Client: The target is a bacterial B3/B4 tRNA-binding domain-containing protein.

Target sequence: MDFSIEAGIFDYFPGMRLVVAAAEGMSVPTDSEPVAAFLREGWRNAAAASRAYGNPQSHPFIKPWGERMKGAGAPRKDFPSSIEALTRRAGKSESPFSIHPFVDFYNAVSLSYLVPAGGFDIDALREGLALRLSRQGDSFTALDGEAGVDIPPGEVSYADGGMIVTRHFVWKQSRHAIITPESRNIFFVSEILGELPQDTAQNVLDALTEGLRRFFSAEVRGDILDAGHRSMRIR

Starting minibinder: MGKEFLEHLGTQEEAKDMLKALKKEYLKNPNLTFEEILKVMSKVAEKYDINASGANIAAKMLYATQKSPDEKEREAFKKFVLDN

Folding the sequences together gives this model.
């Protein structure tokens, strides 16, 4: 099964690169302090960055999300990016909300590089994963909401066949393919806008792959996808 | 995972709102369903900008602790929810 990016996505996000990592055989560490320390470092980094620019949405790594998402029909006021929300939280709270090393890890990467990051349970995927515009007949199941709700066409979405996994790109995630404490095979993504420094995608890839191997003893296949290289094998 | 997870979760700022909401539901019915716990976690996640995966994991671990075959973990859950 594959991950793919539909070519039309790059019309909305010119120069965007996706950092992707398929991690297999993840084990929960017996000592969570190394991941917790990494999360605290990222939290401090994002808080400092937000202060330097007065608020998170003014930061050069975060600000482009507003324009790009508005062009895709998702104005920032109603659909803030995950990194804007997380960075705002870091500026308001002394310590991170820490749940589980799997989530804490990709939040730490996100905060350290001021880019979105997330993951999906590979074993829950049915057809594969695509970054594409939503279509008529696509459905979404919110975390605590009604199953299989129809959504409007034209949203930038991650999708598993006709099952929408995220709405408005990095705004809202479905219960489908969500990470659980029992997850062992996880597909990680991080979205690097074209406005960001050229080395950002490689730095994020290095952090993801090194951390997945070191913290979780995973076998990792990483890649950087773009307009000229739009697919990767998940498994 | 149960007792250590509860201790970890209880140290966090967001835990106050979570525990208050869980206690309210627990007093109505001291056998919370996963969906009841998940609804509480989803509301806390929305308030504190916690992602869906974090809310889901917390709900599953709370539910598993309540339903643990180990009586010590079940009692730890009861104390955790009521002792706020």

Consultant: All structures and binding changes here are computational predictions, not measurements.

Client: The first step is N51D. How does it fare?

Consultant: It ranks higher and becomes the reference, the design that the next substitution builds on. In a binder loop, N51 hydrogen-bonds to target N107. Aspartate instead bonds to target Y106 and rests against it, so a charged hydrogen-bond acceptor may suit this spot better than an amide.

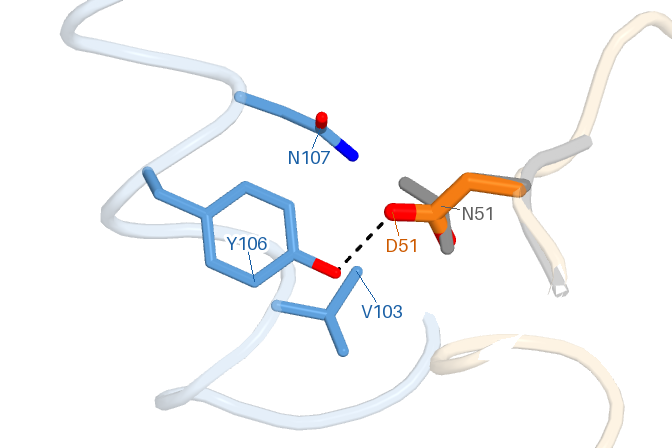
N51D, with the old side chain in gray, the new in orange, and target V103, Y106 and N107 in blue. In every panel, a dashed line is a polar contact in that particular model; the text goes by what most predictions agree on, which may be fewer bonds.

Client: What about F34Q+A58Y?

Consultant: Predicted affinity is lower. In helix 4, A58 touches target I99; tyrosine adds target F97 and a hydrogen bond to the S98 backbone. However, binder H8, L9 and Q12 lose contacts with that same loop, suggesting crowding. Position 34 has no steady target contact either way, but glutamine could unsettle the binder's fold.

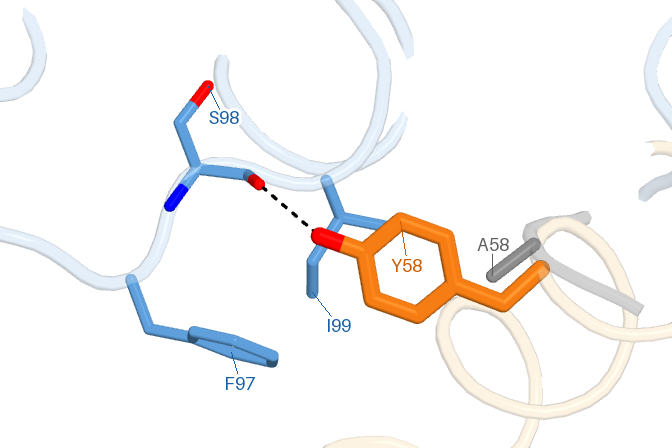
A58Y beside target F97, S98 and I99.

Client: And Y48I, in helix 3?

Consultant: It ranks lower. Isoleucine still touches target R89 and adds F97, but the backbone hydrogen bond to R89 goes. Binder H8 and Q12 also lose their hydrogen bonds to target S98, and new contacts elsewhere apparently fail to compensate.

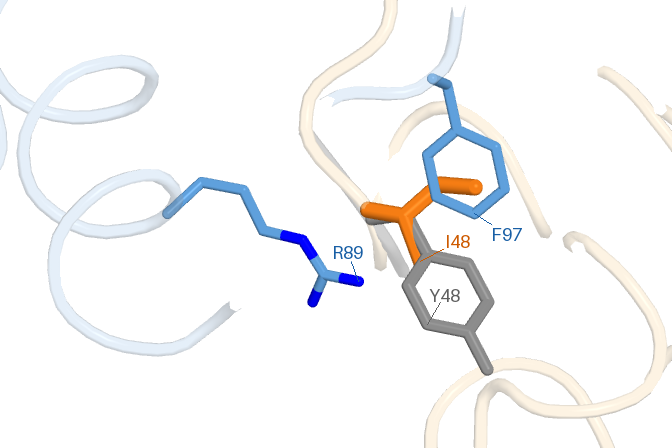
Y48I with target R89 and F97.

Client: What does S42D+A58I do?

Consultant: It brings a large predicted loss. S42, in helix 3, lies against target D144, so aspartate puts two negative charges close together, even as it reaches target L143. I58 adds contact with target F97, while binder H8 loses a hydrogen bond to target S98. Repulsion is a plausible cause, though bulk at 58 may contribute.

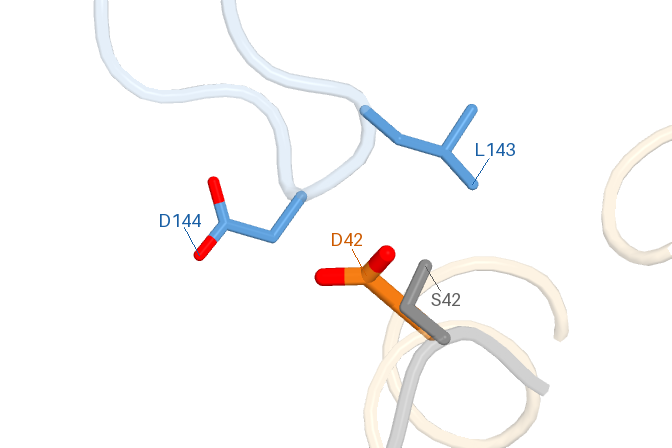
S42D next to target L143 and D144.

Client: How does S42V compare with the reference?

Consultant: It is predicted to boost binding, and joins N51D in the reference. Valine keeps the contact with target D144 and adds L143, while binder L38 now also reaches D144. A small nonpolar side chain probably suits the leucine without repelling the aspartate.

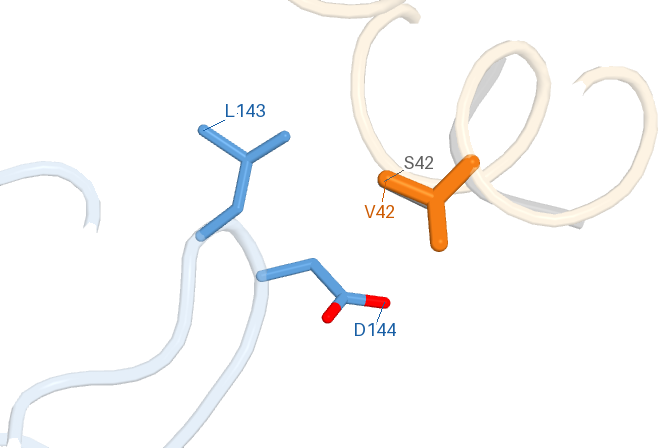
S42V with target L143 and D144.

Client: Next is E14L+A55L.

Consultant: That design is less likely to bind, by the model. E14, in helix 2, forms a salt bridge with target R89 and touches F97. Leucine keeps only the F97 contact, perhaps offering too little in exchange. Position 55 just grazes target L143 either way, but its effect can't be separated out.

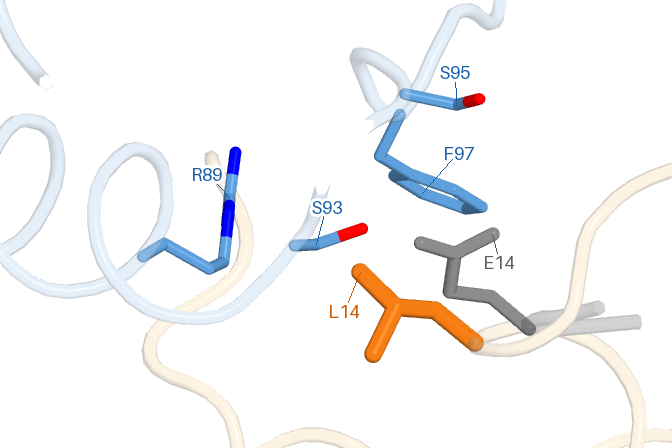
E14L near target R89, S93, S95 and F97.

Client: What happens with I57F, in helix 4?

Consultant: It is predicted to diminish binding. I57 sits against target H100, I179, T180 and P181. Phenylalanine keeps these and adds target F102 and V103, although binder A52 loses target Q173. The contacts don't readily explain the result; the ring may fit less comfortably.

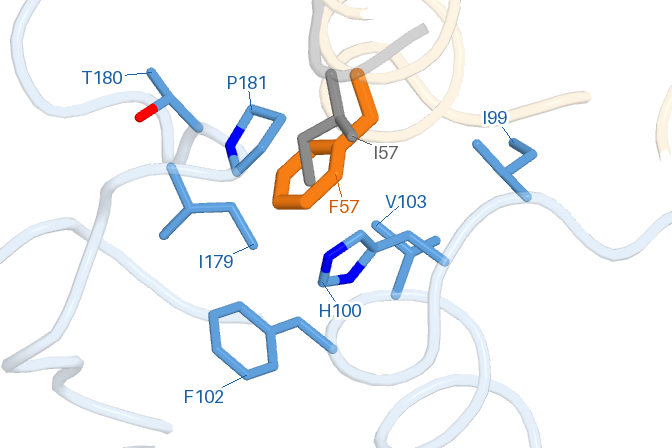
I57F among target H100, F102, V103, I179, T180 and P181.

Client: And V42Y+I57V?

Consultant: Predicted affinity is far lower. Y42 keeps target L143, but both it and binder L38 lose target D144. V57 retains the isoleucine's partners and adds target I99. Tyrosine may be too bulky, or valine may fill its site less snugly; this step can't tell which.

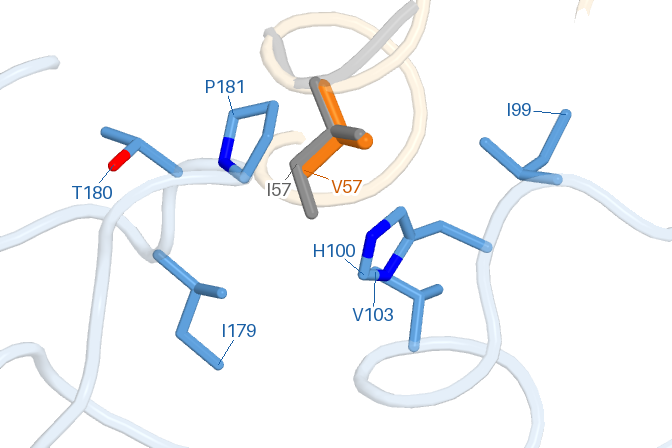
I57V among target I99, H100, I179, T180 and P181.

Client: How about D51E?

Consultant: It ranks far lower. D51 hydrogen-bonds to target Y106, but the variant can't be placed reliably on the target, so its contacts are unknown. Since the charge is unchanged, glutamate's extra length is the likely difficulty.

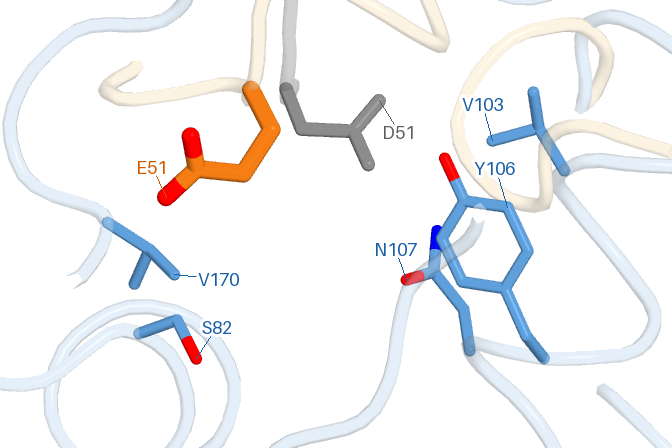
D51E laid onto the earlier design's pose, with target S82, V103, Y106, N107 and V170.

Client: What comes of N56D, in helix 4?

Consultant: A large predicted loss. N56 touches target L143 and I178 and hydrogen-bonds to the I179 backbone. Aspartate keeps the packing but loses the bond, and binder K60 loses target T180 and P181. Lacking the amide's hydrogen-bond donor, it probably leaves an uncompensated charge beside nonpolar side chains.

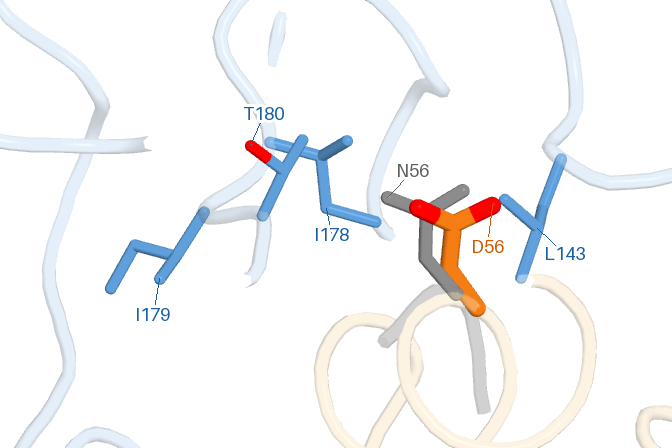
N56D with target L143, I178, I179 and T180.

Client: And N56F at the same position?

Consultant: The ranking is about the same, so the reference stays. Phenylalanine also gives up the bond to target I179, but spreads across L143, R175, I178 and T180, while binder K60 gains a salt bridge with target E182. These additions seem to offset the missing bond.

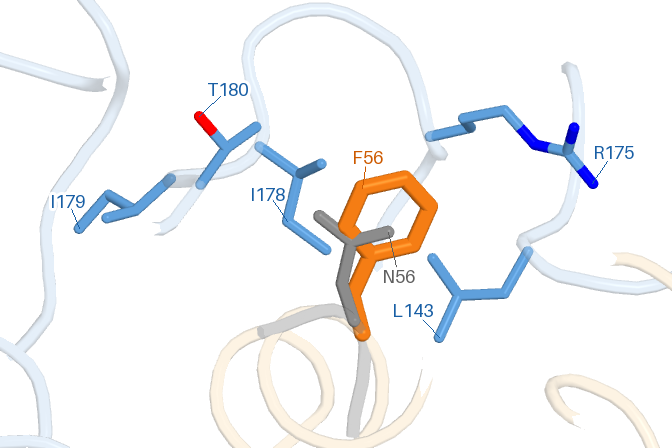
N56F with target L143, R175, I178, I179 and T180.

Client: What about K39L+Y48M, both in helix 3?

Consultant: By the model, it is much less likely to bind. In the reference, K39 only brushes target D144 and Y48 rests on target R89. The variant has no trustworthy bound arrangement, so contacts can't explain the loss or assign it to either substitution.

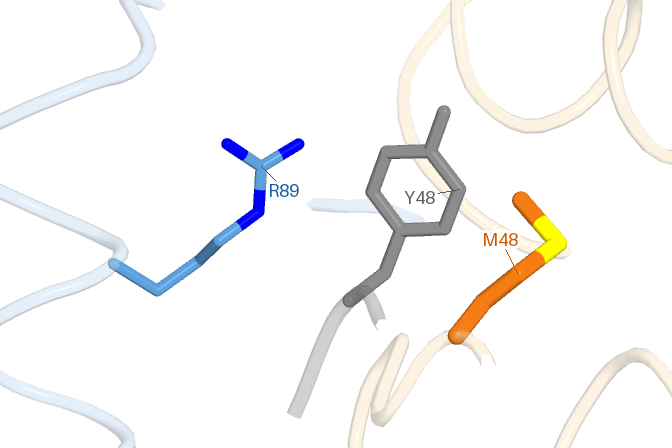
Y48M laid onto the earlier design's pose, beside target R89.

Client: How does E14F+N56F do?

Consultant: Predicted affinity is higher, and both substitutions enter the reference. F14 gives up the salt bridge to target R89 but touches I99 as well as F97, and F56 packs as it did alone. Binder D49 now pairs with target R89, and binder E13 hydrogen-bonds to target S93. Since N56F alone changed little, E14F appears to make the difference, possibly in concert with it. A ring may cover the target's F97 and I99 patch better than leucine does.

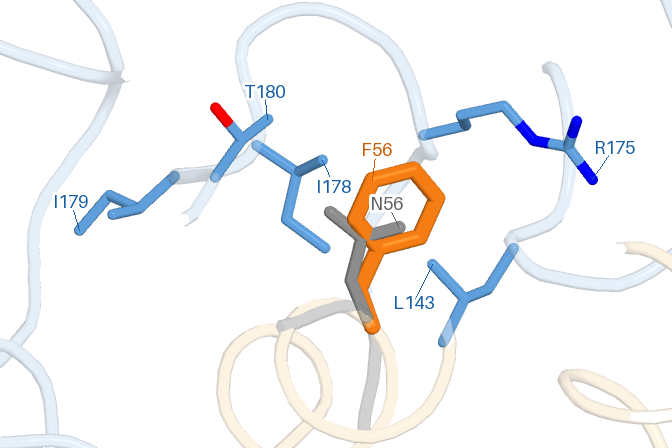
N56F in the paired variant, with target L143, R175, I178, I179 and T180.

Client: The next step is V42T+S53A.

Consultant: Predicted affinity is essentially unchanged, and neither is kept. Threonine, shaped like valine but more polar, holds target D144 and loses L143. In helix 4, alanine settles against target I178, which serine only skimmed. The effects may be small or may cancel.

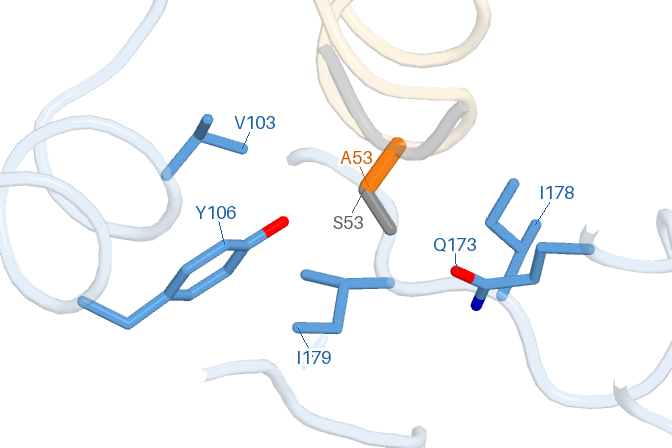
S53A near target V103, Y106, Q173, I178 and I179.

Client: And L38Y+K47E, in helix 3?

Consultant: That pair ranks lower. Y38 keeps target L143 and trades D144 for R175, while binder V42 loses target D144 and binder F56 loses target L143. The larger ring may disturb its neighbors. E47 keeps the backbone hydrogen bond to target R89, though its reversed charge could also matter.

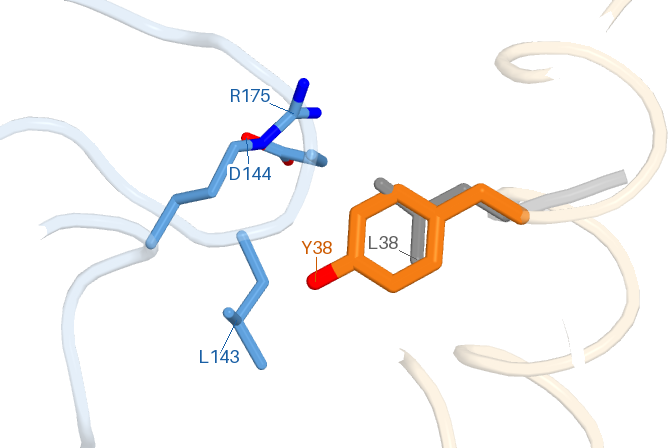
L38Y beside target L143, D144 and R175.

Client: What does F56Y change?

Consultant: It ranks about level, so F56 stays. Tyrosine keeps target L143, I178 and T180 but loses R175. Either ring seems acceptable, with no evident benefit from the hydroxyl.

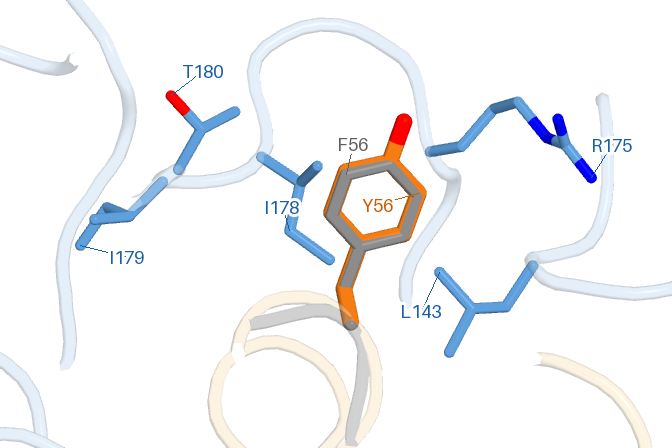
F56Y with target L143, R175, I178, I179 and T180.

Client: And F5V, in helix 1?

Consultant: There is no clear predicted gain or loss, and F5 stays. It scarcely reaches target I99, and valine makes no lasting contact, which suggests a peripheral position. Binder M61 shifts from target P181 to I99.

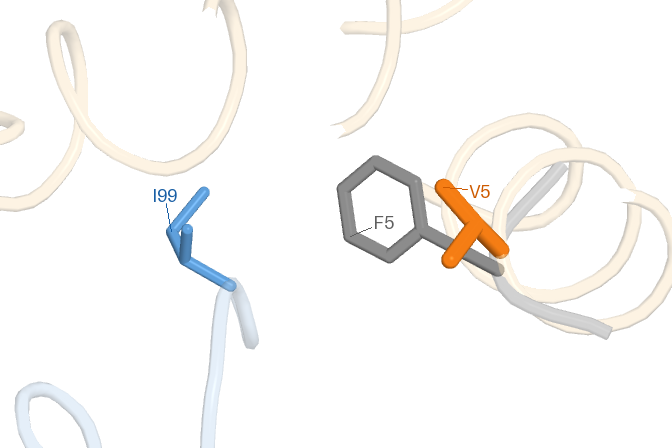
F5V near target I99.

Client: Which design ranks highest overall?

Consultant: The one carrying E14F+S42V+N51D+N56F. It ranks far higher than the start, and its interface is predicted with confidence.

Final sequence: MGKEFLEHLGTQEFAKDMLKALKKEYLKNPNLTFEEILKVMVKVAEKYDIDASGAFIAAKMLYATQKSPDEKEREAFKKFVLDN

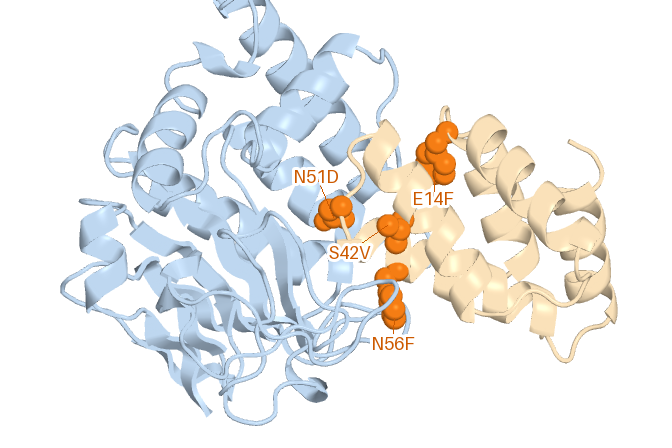
The final complex, with the target in pale blue, the binder in pale orange, and side chains that differ from the start as orange spheres.

Client: So what does this target want from a binder?

Consultant: The predictions favor nonpolar packing framed by well-placed polar contacts. Binder F14 and I50 cover target F97 and I99, while binder H8 and Q12 hydrogen-bond to target S98. Binder L38 and a small, uncharged residue at 42 meet target L143 and D144. Isoleucine is preferred at binder 57, against target H100 and I179 to P181, and aspartate at binder 51, facing target Y106. Binder 56 accepts an aromatic ring or a hydrogen-bonding amide, and Y48 is best retained. Binder E35 and D49 supply salt bridges to target R175 and R89, respectively.

The predictions disfavor glutamate at binder 51, aspartate at 56, phenylalanine at 57 and isoleucine at 48. Less certainly, because the evidence comes from paired substitutions, they also argue against a negative charge at 42 and extra bulk at 38, 42 or 58.